Shaping a helical minibinder against a YafO family toxin

A tryptophan in a surface loop was the most distinctive residue of this site on the target, a YafO family toxin from an Escherichia coli type II toxin-antitoxin system. The binder was a 76-residue miniprotein that faced the loop with its first two helices.

Target sequence: MNHFVSIGSPGKDPFLDEHGLFYARQLAALLNGDTEAGYLGRVALFERNSDATSEGIKHVHIRIAGKEEPWSSKVRRFERKSDNFLIYVTHWLYENYHQVLAIVSPDAHRRIDSILPDMIDYVARNFSPLTEEQLKALGDVGG

Starting binder: SEEEKRKLIRKLRKQLKRAHYRAVKLGDAEEEIEMIRRAAKILNKGPLTEGDFEALQAAIDELNRRLSEIAARQAQ

Here is the predicted structure of the unmutated complex.
């Protein structure tokens, strides 16, 4: 099954503006199993936040391009931990459609609870209601 | 009345999302996932009649009942 990744615009996010395309392409590669995504690490849900979980909002630990080296291919994905998050959503019904929402760096663990409400609201209004046709129209960075 | 319909649509979608998450987490709920897909298609088709809202609420109620039954069987 092919996975498609687009980039959302939930608010002001200079990291997303500058680096969003790079990380979205890394995410598309990871989800499609095509290549090593060395800047992406552990993927996790927000299990303690039921609204984020029900919307399909997830995070990936990341290394910061230009400032940090990518993880070695010898480090297992699950063991690649950082305090920088790429926030993305998987559509609740059409689960091969995903959208990058934010890059939280530095101090992602400390900051995430204050950031999630805006992401949840954005997804509920702009992503979750989309039909499959509308999801296809968002485009795909992985192409 | 249009505002009331929009609020109800958002409420029904939230209920379907919760049901879908629950169905996936429980497993063995393929019929319920298909019911959710059909309900979502109706919910997102455009202008909804009062009959559509009644049918969607009934479908959600039945989904919740079915998922609770599955959960109860797994706890045995």
């Amino acid at each position: 099954m092919n996975h498609f990744v687009s980039i959302g615009s939930p608010g002001k996010d200079p990291f997303l503006d500058e680096h969003g395309l790079f990380y979205a392409r890394q995410l598309a590669a990871l989800l499609n199993g095509d290549t090593e995504a060395g800047y992406l690490g552990r993927v996790a849900l927000f299990e303690r936040n039921s609204d984020a979980t029900s919307e399909g909002i997830k995070h990936v630990h990341i290394r910061i391009a230009g400032k940090e080296e990518p993880w070695s291919s010898k480090v297992r994905r699950f063991e690649r931990k950082s305090d920088n998050f790429l926030i993305y959503v998987t559509h609740w019904l059409y689960e091969n459609y995903h959208q990058v929402l934010a890059i939280v760096s530095p101090d992602a663990h400390r900051r995430i609870d204050s950031i999630l409400p805006d992401m949840i609201d954005y997804v509920a209004r702009n992503f979750s209601p989309l039909t499959e046709e509308q999801l296809k129209a968002l485009g795909d960075v992985g192409g | 009345s249009e505002e009331e319909k929009r609020k109800l649509i958002r409420k029904l979608r939230k209920q379907l999302k919760r049901a879908h998450y629950r169905a996936v987490k429980l497993g063995d709920a393929e019929e319920e996932i298909e019911m959710i897909r059909r309900a979502a298609k109706i919910l997102n088709k455009g202008p909804l009649t009062e009959g559509d809202f009644e049918a969607l609420q009934a479908a959600i109620d039945e989904l919740n009942r079915r998922l609770s039954e599955i959960a109860a069987r797994q706890a045995q």

That tryptophan, the target's W92, initially lay against binder residues L16, K17 and H20 of helix 1 and I36 and A40 of helix 2. All structures and effects described here came from computational prediction, and none was measured. Each step was compared with the parent sequence, the best design up to that point. Mutations always refer to the binder.

The first step combined V24N in helix 1 with R37M in helix 2 and was predicted to weaken binding. V24 had only grazed the target's E95, while R37 had rested against its L93. The variant could not be placed reliably on the target, so neither mutation could be singled out.

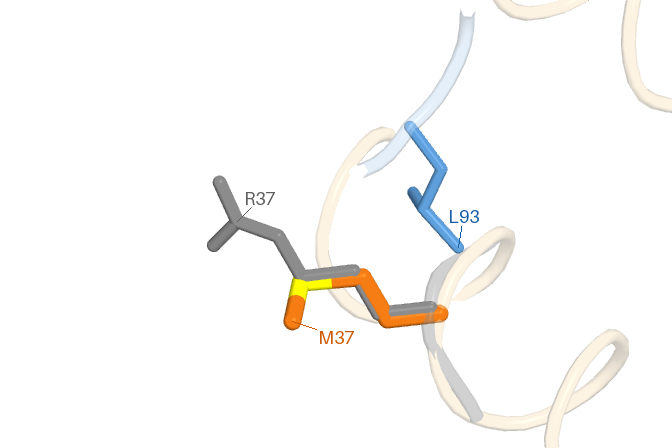
R37M near the target's L93, overlaid on the earlier pose, with the old side chain gray, the new one orange and target residues blue. These views use one predicted model apiece and draw its polar contacts as dashes; the discussion ignores those that don't recur across predictions.

K17M, in helix 1, was expected to enhance affinity. The lysine had formed a salt bridge with the target's E55 and a hydrogen bond with S128. Methionine gave up both but stayed against E55 and W92, while the binder's R13 gained contact with S128. An uncharged, flexible chain may have suited the tryptophan's surroundings better. This variant became the parent sequence.

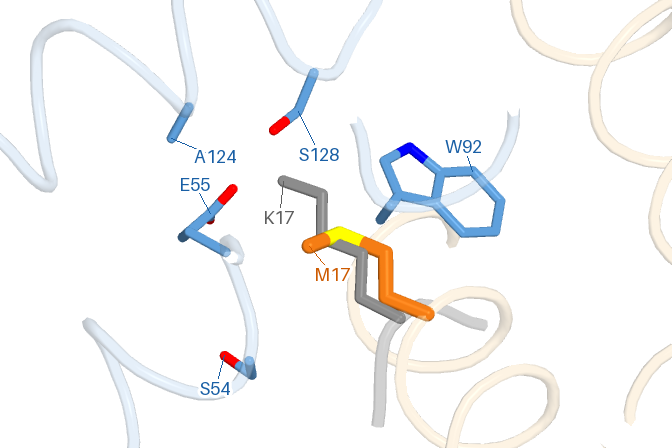
K17M among the target's S54, E55, W92, A124 and S128.

Y21V, one turn further along helix 1, gave a poorer predicted binder. Neither tyrosine nor valine touched the target consistently in this background, so the contacts did not explain the loss.

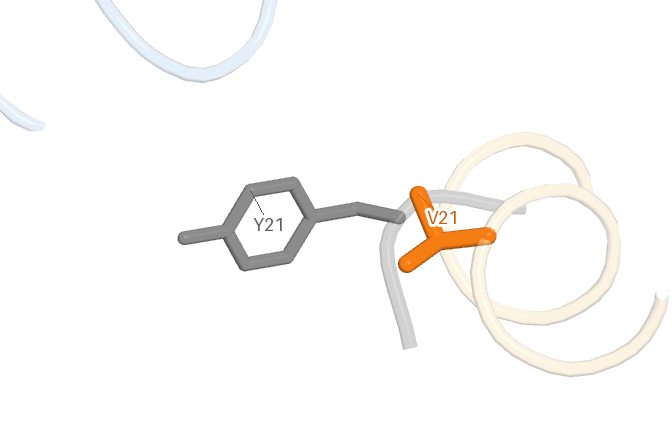
Y21V, with no target residue near enough to be drawn.

H20K, also in helix 1, was predicted to leave binding about the same. Lysine kept the histidine's contact with the target's W92, including a backbone hydrogen bond, and traded contact with L93 for a salt bridge to E95. The gain and loss may have cancelled, and the mutation was not kept.

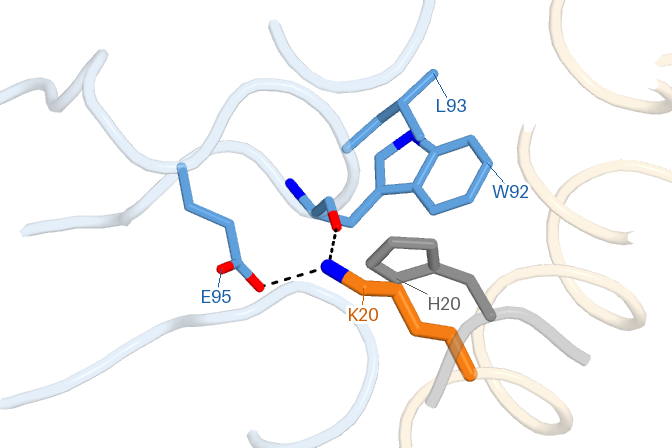
H20K beside the target's W92, L93 and E95.

L16T with M17L was expected to reduce affinity sharply. Both original helix 1 residues had lain against the target's W92, and the variant had no dependable placement. Shorter or differently branched side chains may have covered the ring poorly, though their separate effects were unknown.

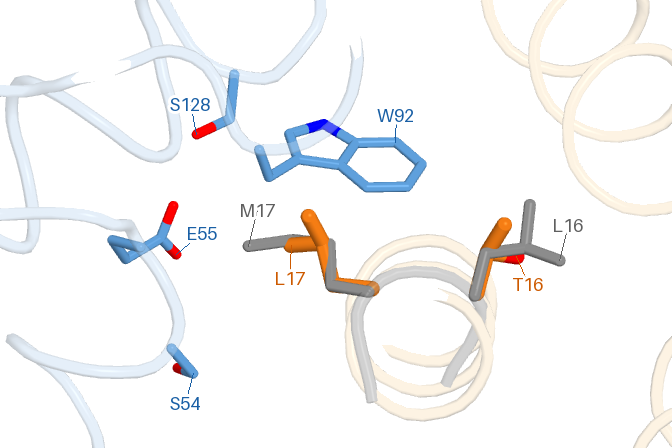
L16T and M17L overlaid on the earlier pose, near the target's S54, E55, W92 and S128.

With H20W, the design was predicted to bind worse. The new ring preserved the histidine's contacts and added a hydrogen bond to the target's E95. However, the binder's R37 lost touch with L93, and its N44 lost a hydrogen bond to the backbone of P129. The extra bulk may have displaced helix 2.

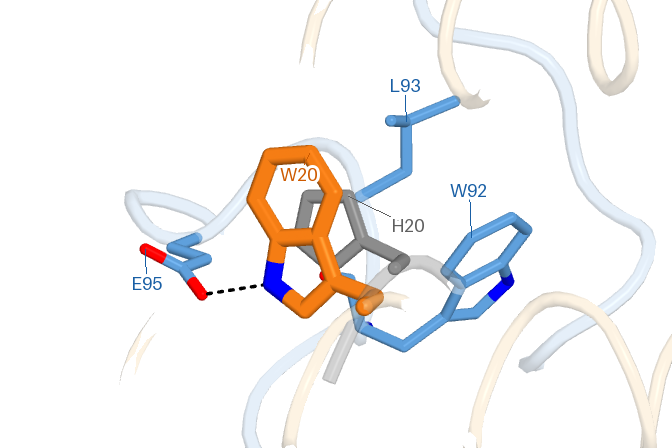
H20W beside the target's W92, L93 and E95.

Pairing M17L with A40R was expected to hurt badly. Both positions had touched the target's W92, from different helices, and no trustworthy complex emerged. Arginine may have been too large for the alanine's space, but M17L could also have been responsible.

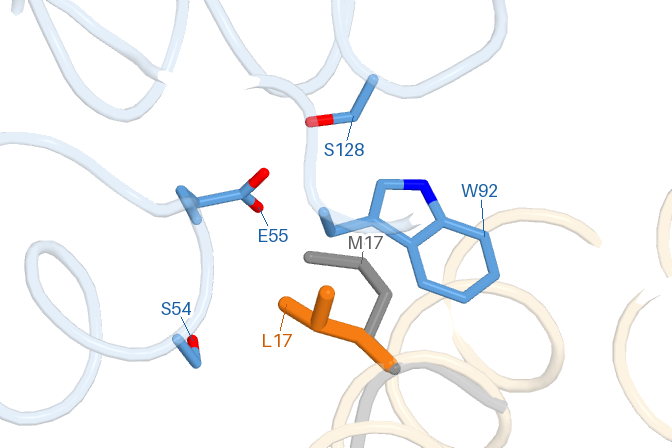
M17L overlaid on the earlier pose, near the target's S54, E55, W92 and S128.

A40G, in helix 2, was predicted to strengthen binding greatly. Alanine had pressed against the target's W92, whereas glycine only brushed W92 and L93. The binder's M17 now reached S128, Y21 met T53, and H20 exchanged its contacts with W92 for a hydrogen bond to E95. A salt bridge between the binder's R10 and the target's D121 disappeared. Glycine usually destabilizes a helix, but removing the methyl group perhaps let the loop settle more comfortably. A40G joined the parent sequence.

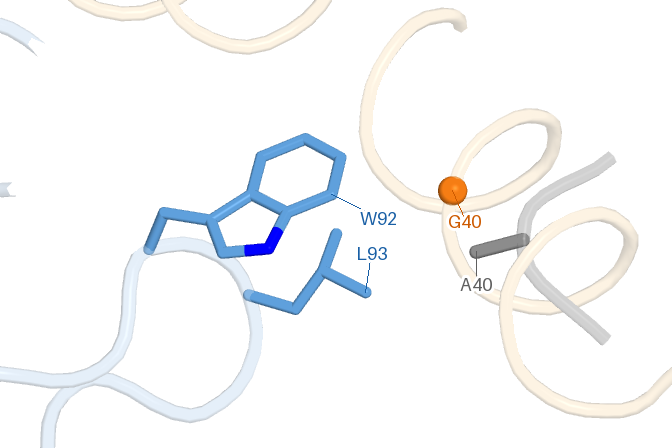
A40G facing the target's W92 and L93.

Y21V, tried in this new background, gave a much poorer predicted binder. Tyrosine now rested on the target's T53, and the shorter valine scarcely reached T53 or S54. The binder's M17 also lost S128, and its K41 lost Y94. The ring may have steadied this edge of the interface, although that would not explain the earlier loss.

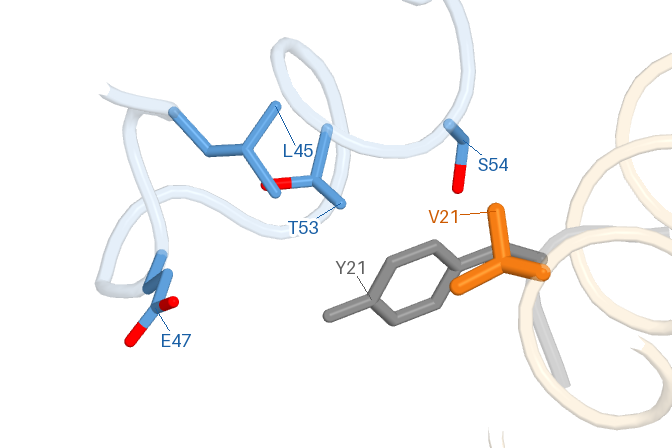
Y21V near the target's L45, E47, T53 and S54.

R13D, in helix 1, was predicted to weaken binding severely. The long arginine had stretched along the target's W92, S128 and P129, and with aspartate the binding position became uncertain. A short acid probably could not cover that surface, and its charge may also have been unwelcome.

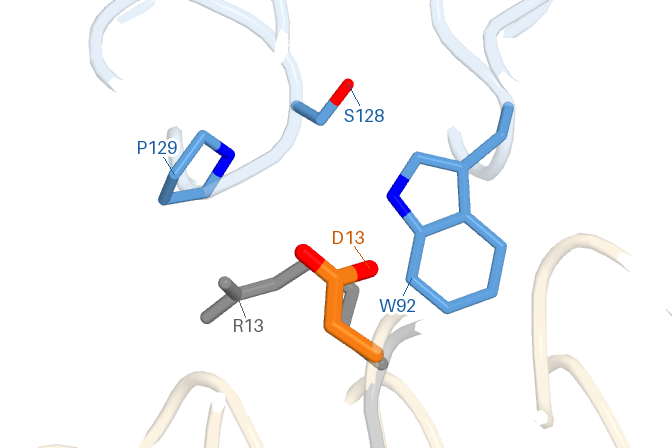
R13D overlaid on the earlier pose, near the target's W92, S128 and P129.

H20K together with R37K was expected to help. K20 replaced the histidine's hydrogen bond to the target's E95 with a salt bridge and restored the bond to the W92 backbone. From helix 2, K37 kept the arginine's contact with L93 and also paired with E95. Two flexible positive chains plausibly suited this acidic spot. H20K alone had been neutral, but before A40G, so the credit could not be divided. Both mutations entered the parent sequence.

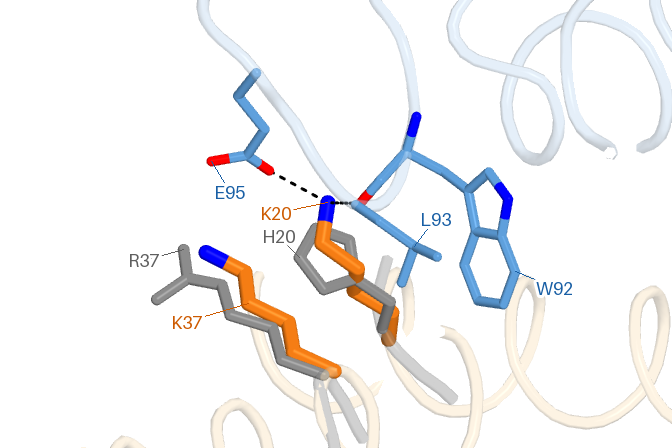
H20K and R37K around the target's W92, L93 and E95.

The helix 1 pair M17F and Y21H was predicted to bind far worse. Methionine had touched the target's S54, E55 and W92, whereas phenylalanine met only T53 and S54, and H21 made no lasting contact. The binder's R13 gained a salt bridge to E55 but left P129, and its R18 lost one to D51. The shifts suggested that helix 1 had moved from its favored position.

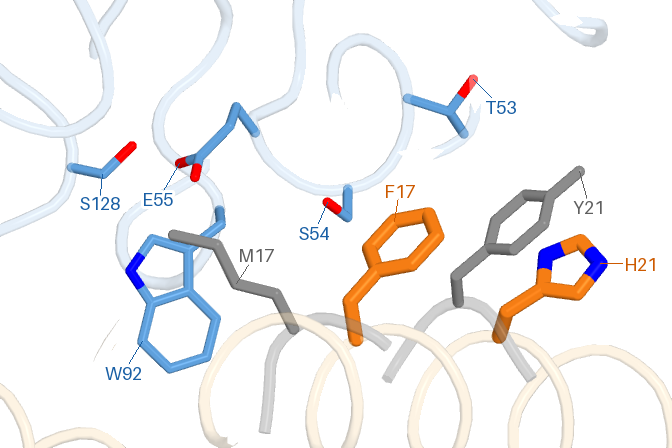
M17F and Y21H near the target's T53, S54, E55, W92 and S128.

L16M in helix 1 with K41R in helix 2 was expected to leave affinity essentially unchanged. Position 16 still lay against the target's W92 and position 41 against Y94, consistent with conservative swaps. The parent sequence was retained.

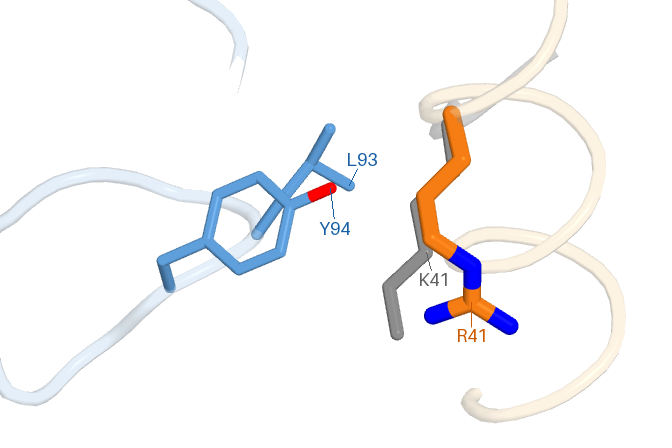
K41R beside the target's L93 and Y94.

M17K with G40I was expected to reduce affinity greatly. Methionine had covered the target's W92, glycine had left room beside it, and the variant yielded no reliable arrangement. The pair restored the less favored lysine and put bulk where even alanine had fared worse, so both mutations may have contributed.

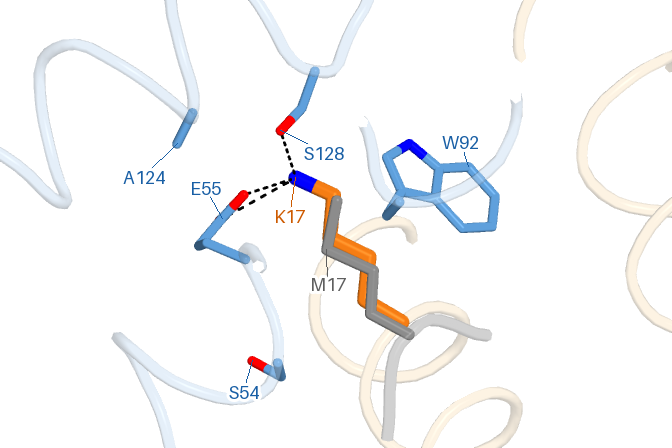
M17K among the target's S54, E55, W92, A124 and S128.

N44H, in helix 2, was expected to hurt. Asparagine had touched the target's P129 and hydrogen bonded to the backbone of S128, P129 and L130. Histidine instead bonded to Y94 and leaned on Y94 and T131, while the binder's R13 lost S128 and its K14 lost D51. The compact amide apparently matched that stretch of backbone better than a ring.

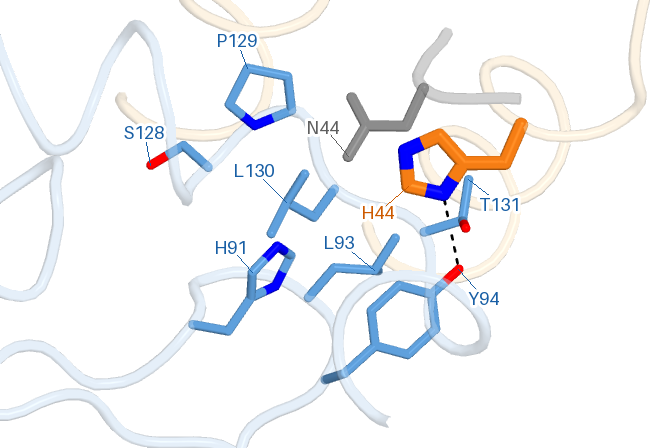
N44H near the target's Y94, S128, P129, L130 and T131.

K14R, in helix 1, gave a comparable predicted binder and was not adopted. Either residue formed a salt bridge with the target's D51, suggesting that charge mattered more than shape here.

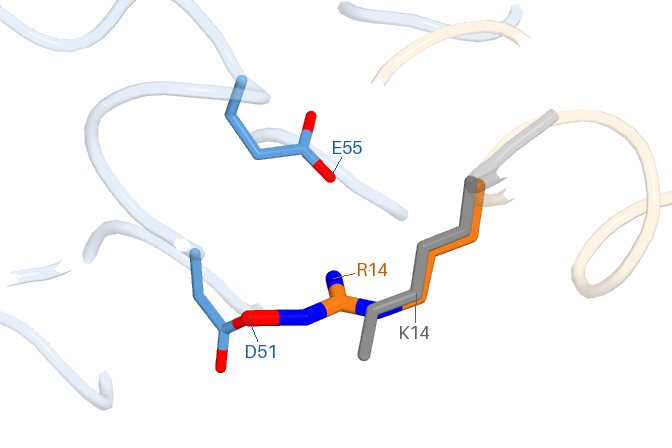
K14R near the target's D51 and E55.

R18Y, a turn further on, was predicted to bind about as well as the parent sequence, which stayed in place. The arginine's salt bridge to the target's D51 vanished, as did that of the binder's K14, and M17 lost S54. Tyrosine only skimmed S50 and S54, but the binder's Y21 gained contact with both. Either this compensated or the salt bridges had contributed little.

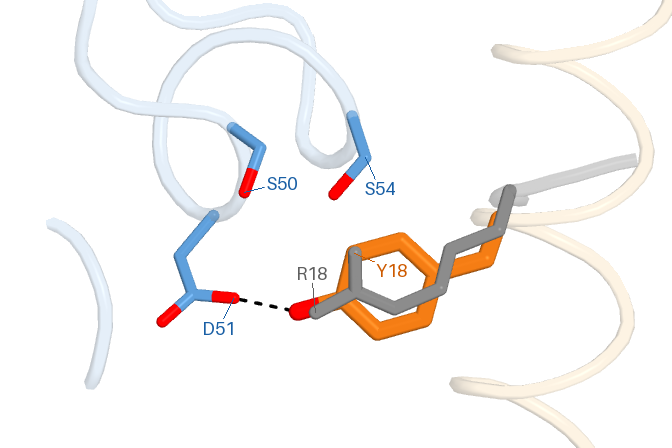
R18Y near the target's S50, D51 and S54.

K41M, in helix 2, was expected to make little difference and was not kept. Methionine lay against the target's Y94 as lysine had, suggesting that the contact relied on the long chain more than its charge.

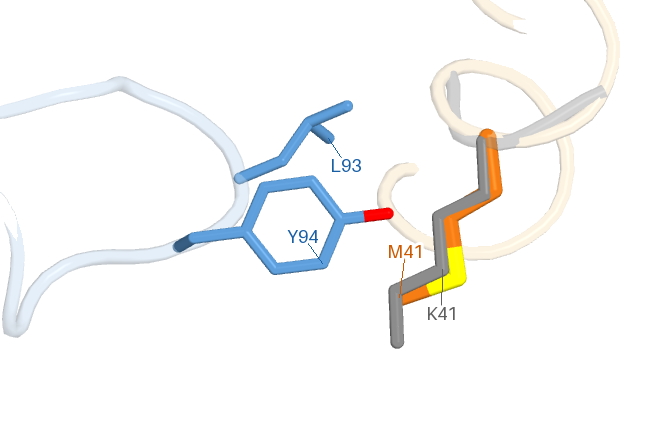
K41M beside the target's L93 and Y94.

R18E with G40Q was predicted to weaken binding substantially. Glutamate gave up the salt bridge to the target's D51, and glutamine filled the space against W92 and L93. Despite new salt bridges elsewhere, the binder's L16 lost W92 and its R13 lost P129. Crowding at position 40 was a plausible cause, though an acid near D51 could also have hurt.

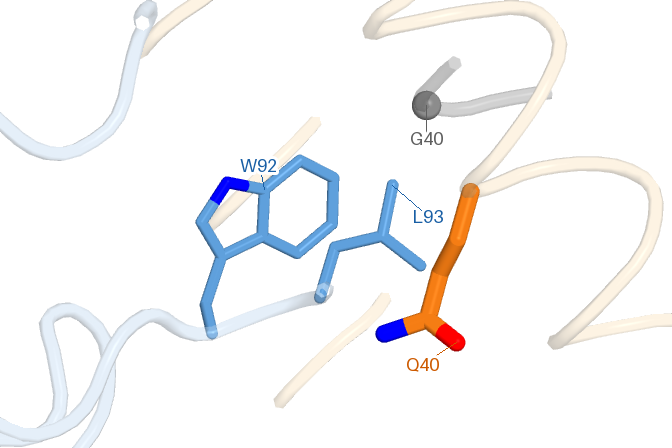
G40Q against the target's W92 and L93.

The best design carried K17M, H20K, R37K and A40G. It was a far better predicted binder than the starting sequence, with a confidently modelled interface.

Final binder: SEEEKRKLIRKLRKQLMRAKYRAVKLGDAEEEIEMIKRAGKILNKGPLTEGDFEALQAAIDELNRRLSEIAARQAQ

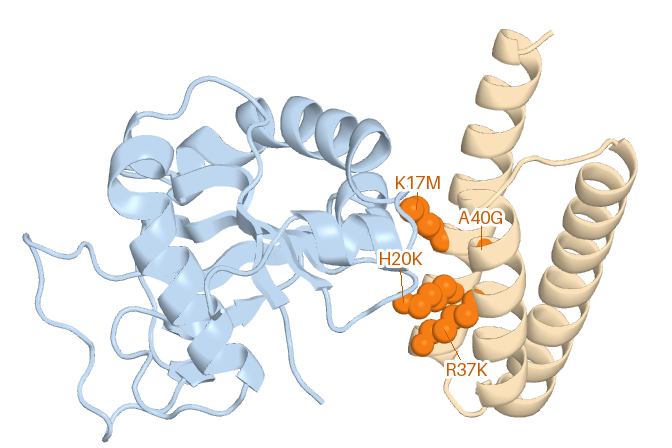
The final complex, with the target pale blue, the binder pale orange and side chains that differ from the start as orange spheres.

Overall, the predictions favored surrounding the target's W92 without crowding it. On the binder, that meant a long arginine at 13, leucine or a similar chain at 16, methionine at 17 and glycine at 40. Lysines at 20 and 37, taken together, suited the target's E95. Tyrosine at 21 was preferred near T53, and asparagine at 44 along the backbone from S128 to L130. The edges were more forgiving: binder position 14 accepted either lysine or arginine, 18 tolerated tyrosine, and 41 accepted several long chains against Y94.

The predictions argued against aspartate at 13, tryptophan at 20, valine at 21, histidine at 44 and added bulk at 40, although the largest residues at 40 were tried only alongside other mutations. Extra salt bridges or hydrogen bonds did not by themselves improve predicted affinity, and they appeared most useful when the fit around W92 and P129 was preserved.